# A helical minibinder against a C_GCAxxG_C_C family protein from Oscillospiraceae

Target, a C_GCAxxG_C_C family protein from an Oscillospiraceae bacterium: MLRHKLSVSEISAMFADGLSCSQVVLGQWADELGYDQEEAHRMASAFGGGMFRGDTCGAVTGALVAIGLKYGYSDDSPEKKDILMNKVAQFQKEFIEKMGSTVCRELVGYDFAQDGGLARAAASGRLMTFCPMAVATALELLDELM

Starting binder, a minibinder of 69 residues: GPSPASQFQSEFRIIMMYYYLSMLREENGIDDDEILRRIREIKKNDDPEEVIALLKELIAEVREMAAQQ

Co-folded model of the target and the binder:
Amino acid sequence: MLRHKLSVSEISAMFADGLSCSQVVLGQWADELGYDQEEAHRMASAFGGGMFRGDTCGAVTGALVAIGLKYGYSDDSPEKKDILMNKVAQFQKEFIEKMGSTVCRELVGYDFAQDGGLARAAASGRLMTFCPMAVATALELLDELM
Amino acid sequence: GPSPASQFQSEFRIIMMYYYLSMLREENGIDDDEILRRIREIKKNDDPEEVIALLKELIAEVREMAAQQ
């Protein structure tokens, strides 16, 4: 069941409200994981904009935090580590199959750290196409894996 | 001055606010002349904090118009 799915329109509204890709993804899962919404948003805020340099996509990092909250470990358990690593690998493999990359600047084709990079990504239409789609894809994959 | 991360967040948000506003208006057939005038005036504003505040107000109004359809 796709219980956390969001439309492109819903995701765009959340971006307009000031949320980053990582905050949208983790925030959608916070209640089910038993986690406070405000804490989830604060935790995810550091991963926006590919960590503000167009690196790993916030949709991916937000999803990895959610996976960690469900399958993670805080002890030296080989079994828990294997489960977590398999979930992370599966998520990333499927995300790459659907999106082509996990790296923000590769997805949109522009380096956000360069002057005018966001404006060029927006002018090309790639920012508005790929960022909401990356979030939607991450949420769909999480519904299947979690 | 604001940090590079702060400027990135504001710029991204403003771009997505215009995009969301455009989608909302198109989906609901909202082409009112006063709405279009306000968009043009906001685009002349060079203060990111003022732009965000004005877009928030305009988006809220357009959302309300859309909900009444």
């Amino acid at each position: 069941m796709l219980r956390h799915k969001l439309s492109v329109s819903e995701i765009s509204a959340m971006f307009a409200d000031g949320l980053s890709c990582s905050q949208v993804v983790l925030g959608q899962w916070a209640d089910e994981l038993g986690y406070d919404q405000e804490e989830a948003h604060r935790m995810a805020s550091a991963f926006g904009g590919g960590m503000f340099r167009g690196d790993t996509c916030g949709a991916v990092t937000g999803a990895l935090v959610a996976i960690g909250l469900k399958y993670g470990y805080s002890d030296d358990s080989p079994e828990k580590k294997d489960i977590l690593m398999n979930k992370v690998a599966q998520f990333q493999k499927e995300f790459i199959e659907k999106m082509g990359s996990t790296v923000c600047r590769e997805l949109v084709g522009y380096d956000f750290a360069q002057d005018g990079g966001l404006a060029r990504a927006a002018a090309s239409g790639r920012l508005m196409t790929f960022c909401p789609m990356a979030v939607a894809t991450a949420l769909e994959l999480l519904d299947e894996l979690m | 001055g604001p940090s590079p991360a702060s400027q990135f967040q504001s710029e991204f948000r403003i771009i997505m606010m215009y995009y969301y506003l455009s989608m909302l208006r198109e989906e609901n057939g909202i082409d009112d002349d006063e709405i279009l005038r306000r968009i043009r005036e906001i685009k002349k504003n060079d203060d990111p904090e003022e732009v965000i505040a004005l877009l928030k107000e305009l988006i809220a109004e357009v959302r309300e118009m859309a909900a009444q359809q």

## The starting interface

Where do the two proteins meet? The binder has three helices, and helix 1 makes the modelled contacts. Its F8, F12, I15 and M16 lie against a largely nonpolar patch of the target: F15, L118, A122, L127 and M128 on helices, with F112 in a loop. Nearby, the side chain of binder R13 hydrogen-bonds to the backbone of target A16 and D17, while Y19, Y20 and M23 sit near S9, S12 and A13.

How is each change judged? No binding has been measured here; every structure and every effect is computed. Each step mutates the best design so far and is compared with it.

## Helix 1 against F15, L118 and L127

What if three large nonpolar side chains are exchanged for others? The first step combines F8L, F12I and M17L. F8 touches target G49, F112 and L118; F12 touches F15, L118 and L127; M17 rests on A16.

Prediction: The trio is predicted to destabilize the complex severely, so the starting design stays the best design so far. The model cannot place this variant reliably, leaving no new contacts to read. Losing two aromatic rings from a nonpolar patch may contribute, but the three mutations cannot be separated.

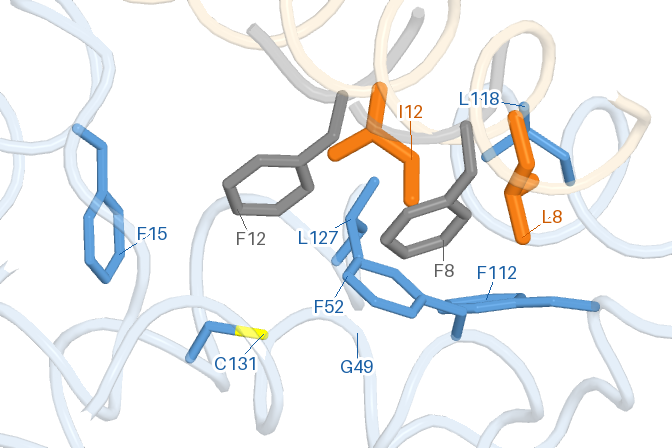
Close-up of F12I and F8L, with the old side chains in gray, the new ones in orange and target residues including F15, F52, F112, L118 and L127 in blue. Dashes in these pictures mark polar contacts in a single prediction; the text goes by what most predictions agree on, which may be fewer bonds.

What if F12 becomes very small and Y19 becomes polar? This step pairs F12A with Y19Q. F12 still covers F15, L118 and L127, and Y19 lies against S12 and M128.

Prediction: Predicted affinity is higher, and both mutations are carried forward. A12 keeps only L118, while the side chain of Q19 hydrogen-bonds to the backbone of A122. The binder also shifts, bringing the side chain of R63, on helix 3, to the backbone of A13. These new polar contacts may repay the lost nonpolar ones, though the step does not show which mutation matters more.

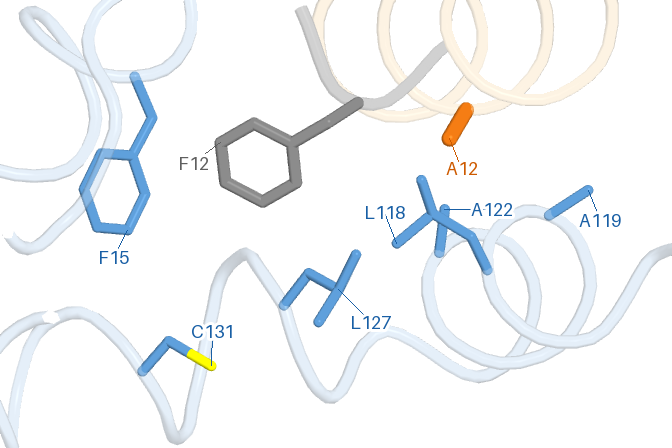
Close-up of F12A, with target residues F15, L118, A119, A122, L127 and C131.

## Helix 1 and R63 around A13 to D17

Can more nonpolar or aromatic character help here? The step combines E11W, Y20M and R63Y. In the best design so far, E11 touches A119, and Y20 covers S12, A13, A16 and M128. R63 hydrogen-bonds to the backbone of A13 and forms a salt bridge with target D17.

Prediction: The variant comes out far behind, and the best design so far is unchanged. Its pose is too uncertain to describe. One plausible factor is charge, since tyrosine at 63 cannot form the salt bridge with D17, but any of the three mutations could be responsible.

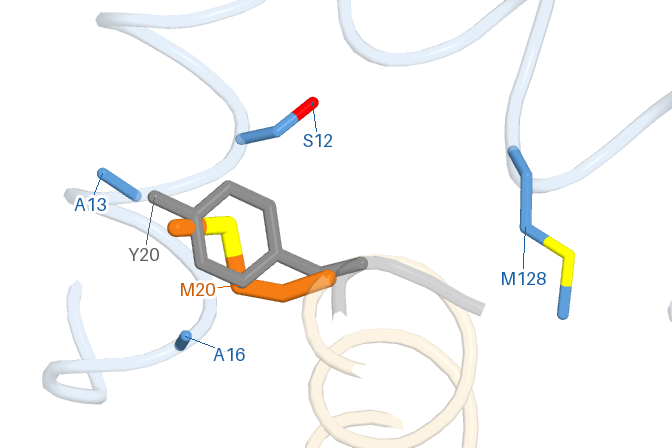
Close-up of Y20M, with target residues S12, A13, A16 and M128.

Does position 19 need a polar side chain? Q19M is tested alone, replacing the glutamine that hydrogen-bonds to the backbone of A122.

Prediction: Predicted affinity is much lower, and Q19 stays. M19 lies against M128 instead, and R63 loses both its hydrogen bond to A13 and its salt bridge with D17. E11 and I15 gain contact with L118, and M23 with S9, yet this does not compensate. Methionine lacks glutamine's amide, so the lost polar contact is a likely reason.

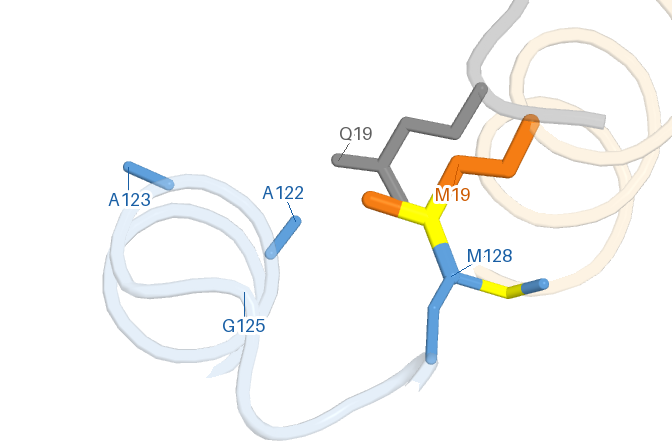
Close-up of Q19M, with target residues A122, A123, G125 and M128.

Would bulkier aromatic side chains fill the site better? The step joins A12W, R13W and M16V. A12 touches L118, the side chain of R13 hydrogen-bonds to the backbone of A16 and D17, and M16 reaches F15, L127 and M128.

Prediction: The combination is predicted to destabilize the complex, and none of it is kept. W12 gains F15, L127 and C131 while keeping L118. W13 retains a hydrogen bond to the backbone of A16 and lies against D17 and G18, but V16 loses L127, and the binder shifts. The contact list, longer at position 12, does not explain the drop; removing arginine's positive charge beside D17 is one possible cause.

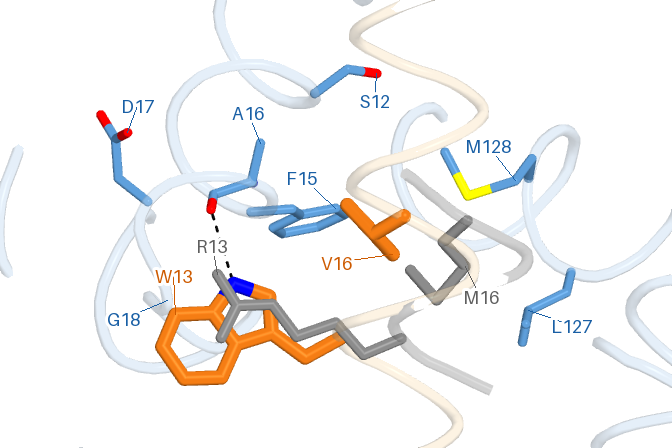
Close-up of M16V and R13W, with target residues S12, F15, A16, D17, G18, L127 and M128.

What happens when a nonpolar side chain near two serines becomes charged? M23R is made alone. M23 has only a marginal contact with S12.

Prediction: R23 comes out ahead and joins the best design so far. It hydrogen-bonds to S12, although Y20 loses its own contact with that serine. A long polar side chain probably suits the serine better than methionine does.

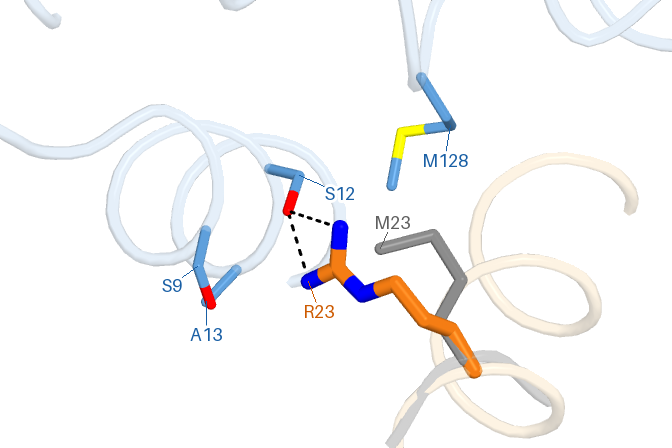
Close-up of M23R, with target residues S9, S12, A13 and M128.

## The start of helix 1

Can an aromatic ring at position 9 reach more of the target? Q9Y is combined with E61D and Q68N on helix 3. Q9 touches L118; E61 and Q68 have no lasting contact with the target.

Prediction: Predicted affinity is essentially unchanged, and the mutations are not adopted. Y9 keeps L118 and adds F52, while positions 61 and 68 remain out of contact. The extra aromatic contact brings no visible benefit, though small effects within the set could cancel.

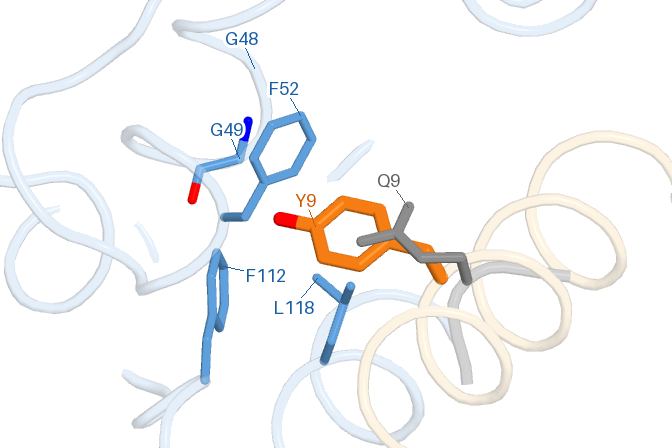
Close-up of Q9Y, with target residues G48, G49, F52, F112 and L118.

Does a longer polar side chain at position 6 find a partner? The step is S6Q alone, at a residue without a stable target contact.

Prediction: The complex is predicted to be about as stable as before, and S6 stays. Q6 finds no stable contact either, which fits the flat result.

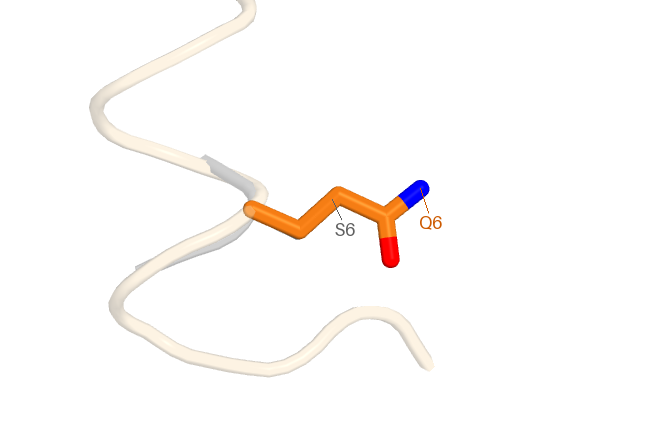
Close-up of S6Q, where no target residue is close enough to be drawn.

## The middle of helix 1, with R63 alongside

How much depends on the side chains at 20 and 23? Y20V and R23D are made together. Y20 covers A13 and A16, and R23 hydrogen-bonds to S12.

Prediction: The pair comes out far behind, so both original residues remain. No dependable pose emerges, and the contacts cannot settle the cause. Valine is much smaller than tyrosine, so lost coverage of the two alanines may play a part, as may the reversed charge at 23.

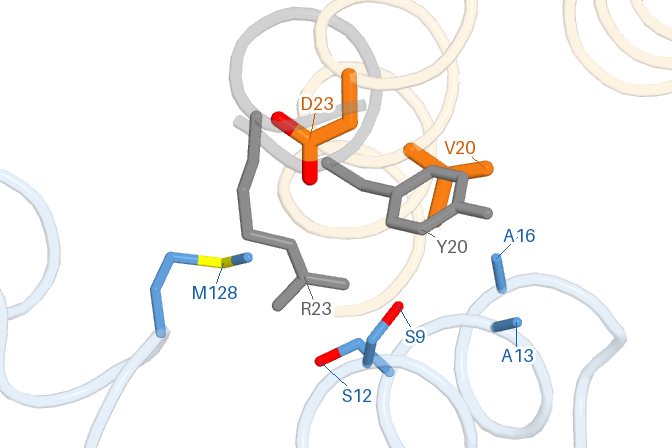
Close-up of Y20V and R23D, with target residues S9, S12, A13, A16 and M128.

Can position 12 take a slightly larger side chain while two charged neighbors change? The step combines E11H, A12V and R63Q. E11 touches A119, A12 touches L118, and R63 holds the backbone of A13 and the charge of D17.

Prediction: Predicted affinity is lower, and the best design so far stands. V12 still meets L118, but H11 has no stable contact and Q63 only grazes A13. M17 gains A16 and Y20 gains S12, while F8 loses D115. Neutral glutamine cannot replace arginine's salt bridge, a likely but unisolated part of the loss.

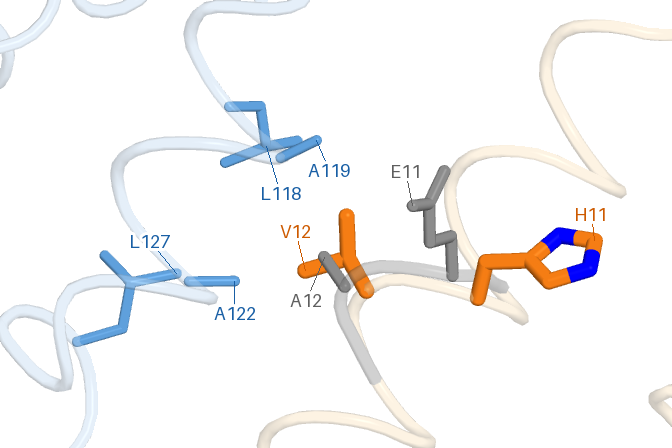
Close-up of A12V and E11H, with target residues L118, A119, A122 and L127.

What if proline enters the middle of the helix? M16P is joined by Y20F and R63Q. M16 covers F15, L127 and M128; Y20 covers A13 and A16; R63 makes its two polar contacts with A13 and D17.

Prediction: This set is predicted to destabilize the complex strongly, and it is dropped. The model offers no trustworthy placement. Proline commonly disrupts the middle of a helix, which is a reasonable suspicion here, but the other two mutations may also contribute.

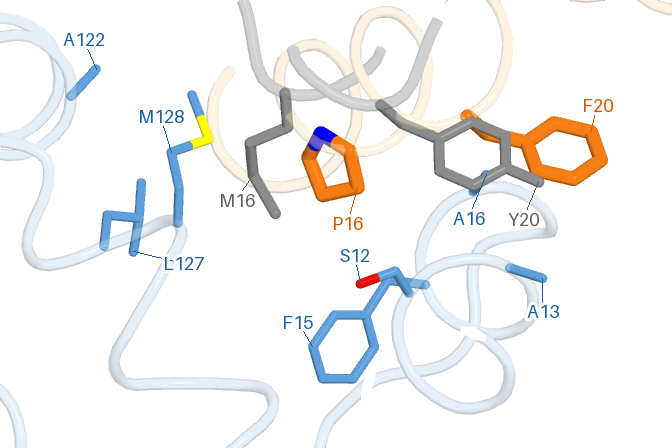
Close-up of Y20F and M16P, with target residues S12, A13, F15, A16, A122, L127 and M128.

Can similar or longer side chains substitute along the same face? The step contains E11R, I15L and R23Q. E11 touches A119, I15 touches A119, A122 and A123, and R23 hydrogen-bonds to S12.

Prediction: The variant falls far behind, and all three original residues stay. R11 moves to L118, L15 keeps only A122, and Q23 has just a slight contact with S9. The binder shifts, and Q19 and R63 lose their hydrogen bonds to the backbone of A122 and A13. Lost polar contacts may outweigh the new ones F8 makes with F112 and L118, but no single mutation can be blamed.

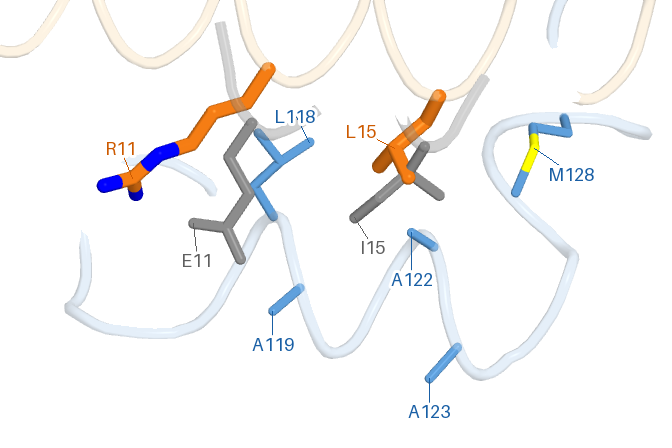
Close-up of I15L and E11R, with target residues L118, A119, A122, A123 and M128.

Are the two arginines near D17 replaceable? R13Y and R63H are tested together. The side chain of R13 hydrogen-bonds to the backbone of A16 and D17, and R63 bonds to the backbone of A13 and pairs with D17.

Prediction: Predicted affinity drops sharply, and both arginines remain. Y13 does hydrogen-bond to the backbone of A16 and G18 and lies against both, but H63 has no stable contact. Loss of the salt bridge with D17 is a plausible reason, though position 13 changes too.

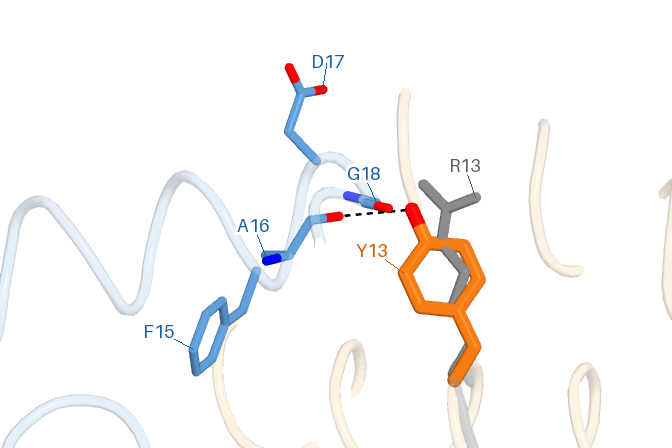
Close-up of R13Y, with target residues F15, A16, D17 and G18.

## Position 8 beside D115 and G116

What if the phenylalanine at position 8 becomes acidic? F8D comes with R40E on helix 2 and E57S on helix 3. F8 now lies against D115 and G116; R40 and E57 have no stable target contact.

Prediction: The set comes out ahead, and all three mutations enter the best design so far. The side chain of D8 hydrogen-bonds to the backbone of G117, L118 and A119, while touching G116 and L118. Positions 40 and 57 stay out of contact. Aspartate can make polar bonds that phenylalanine's side chain cannot, so F8D is the likely contributor, though it is not isolated.

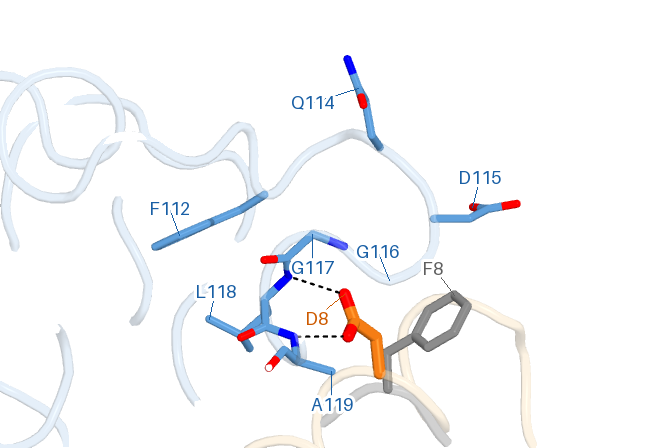
Close-up of F8D, with target residues F112, Q114, D115, G116, G117, L118 and A119.

Can aromatic rings take over at both 8 and 19? D8F is paired with Q19F. D8 bonds to the backbone of residues 117 to 119, and Q19 to that of A122.

Prediction: Predicted affinity is far lower, and D8 and Q19 are retained. F8 lies against F112 and L118, F19 against M128, and the binder shifts. Neither phenylalanine side chain can replace the lost hydrogen bonds, a likely reason that leaves their separate shares unknown.

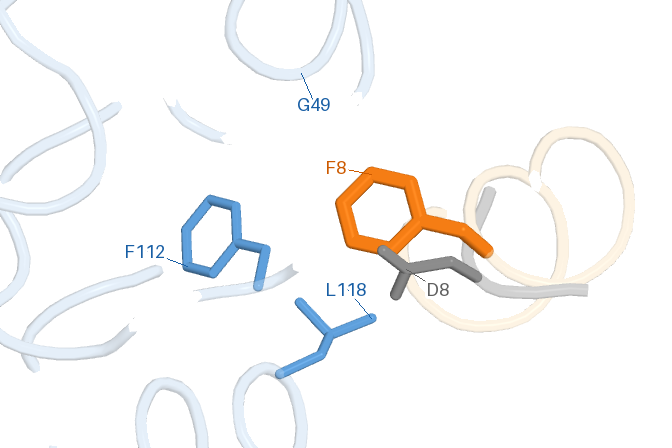
Close-up of D8F, with the old binder laid onto the new pose and target residues G49, F112 and L118.

## Helix 2 and the approach to helix 3

Do small changes beyond the contact face matter? E34D on helix 2, D46E in a loop and V51A on helix 3 are made together. None of the original residues has a stable target contact.

Prediction: The result is level with the best design so far, which is kept. The new residues also stay clear of the target, consistent with little change.

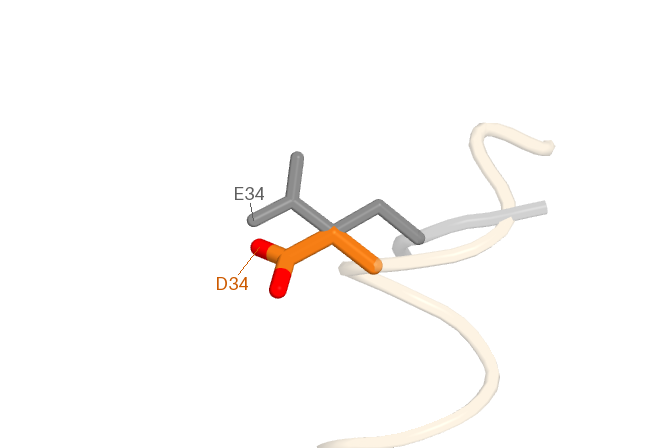
Close-up of E34D, where no target residue is close enough to be drawn.

Which design leads overall? It is the one carrying F8D, F12A, Y19Q, M23R, R40E and E57S, with a predicted affinity far higher than the starting design's.

Final binder: GPSPASQDQSEARIIMMYQYLSRLREENGIDDDEILRRIEEIKKNDDPEEVIALLKSLIAEVREMAAQQ

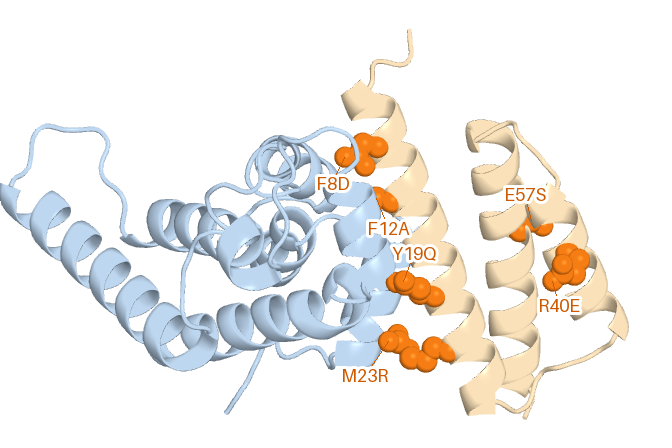
The whole final complex, with the target in pale blue, the binder in pale orange and the side chains that differ from the start as orange spheres.

## What this target wants from a binder

Which positions carry the interface? The predictions favor helix 1, with support from R63 on helix 3. Polar side chains that reach the target's backbone seem especially useful: Q19 at A122, and probably D8 at G117 to A119. Only the comparison of Q19 with methionine is isolated. Arginine at 23 suits S12 better than methionine in a clean test; aspartate and glutamine there appear only in losing combinations.

What belongs near A13 to D17? The predictions favor arginine at 13 and 63, close to the acidic D17. Every set replacing either one loses ground, but always with other mutations present. Y20 also looks worth keeping over A13 and A16, with the same doubt.

What suits the nonpolar patch? Small A12 against L118, I15 along A119 to A123, and M16 against F15, L127 and M128 are the favored arrangement. Larger side chains at 12 and alternatives at 15 and 16 appear only in losing sets, as do replacements for E11.

What should be avoided? The predictions advise against trading Q19 for a nonpolar side chain, removing the arginines near D17, or putting proline in the middle of helix 1. They also warn against counting contacts as gains in themselves, since bulky residues can add several and still fall behind. Positions 6 and 9, and those facing away from the target, appear more tolerant.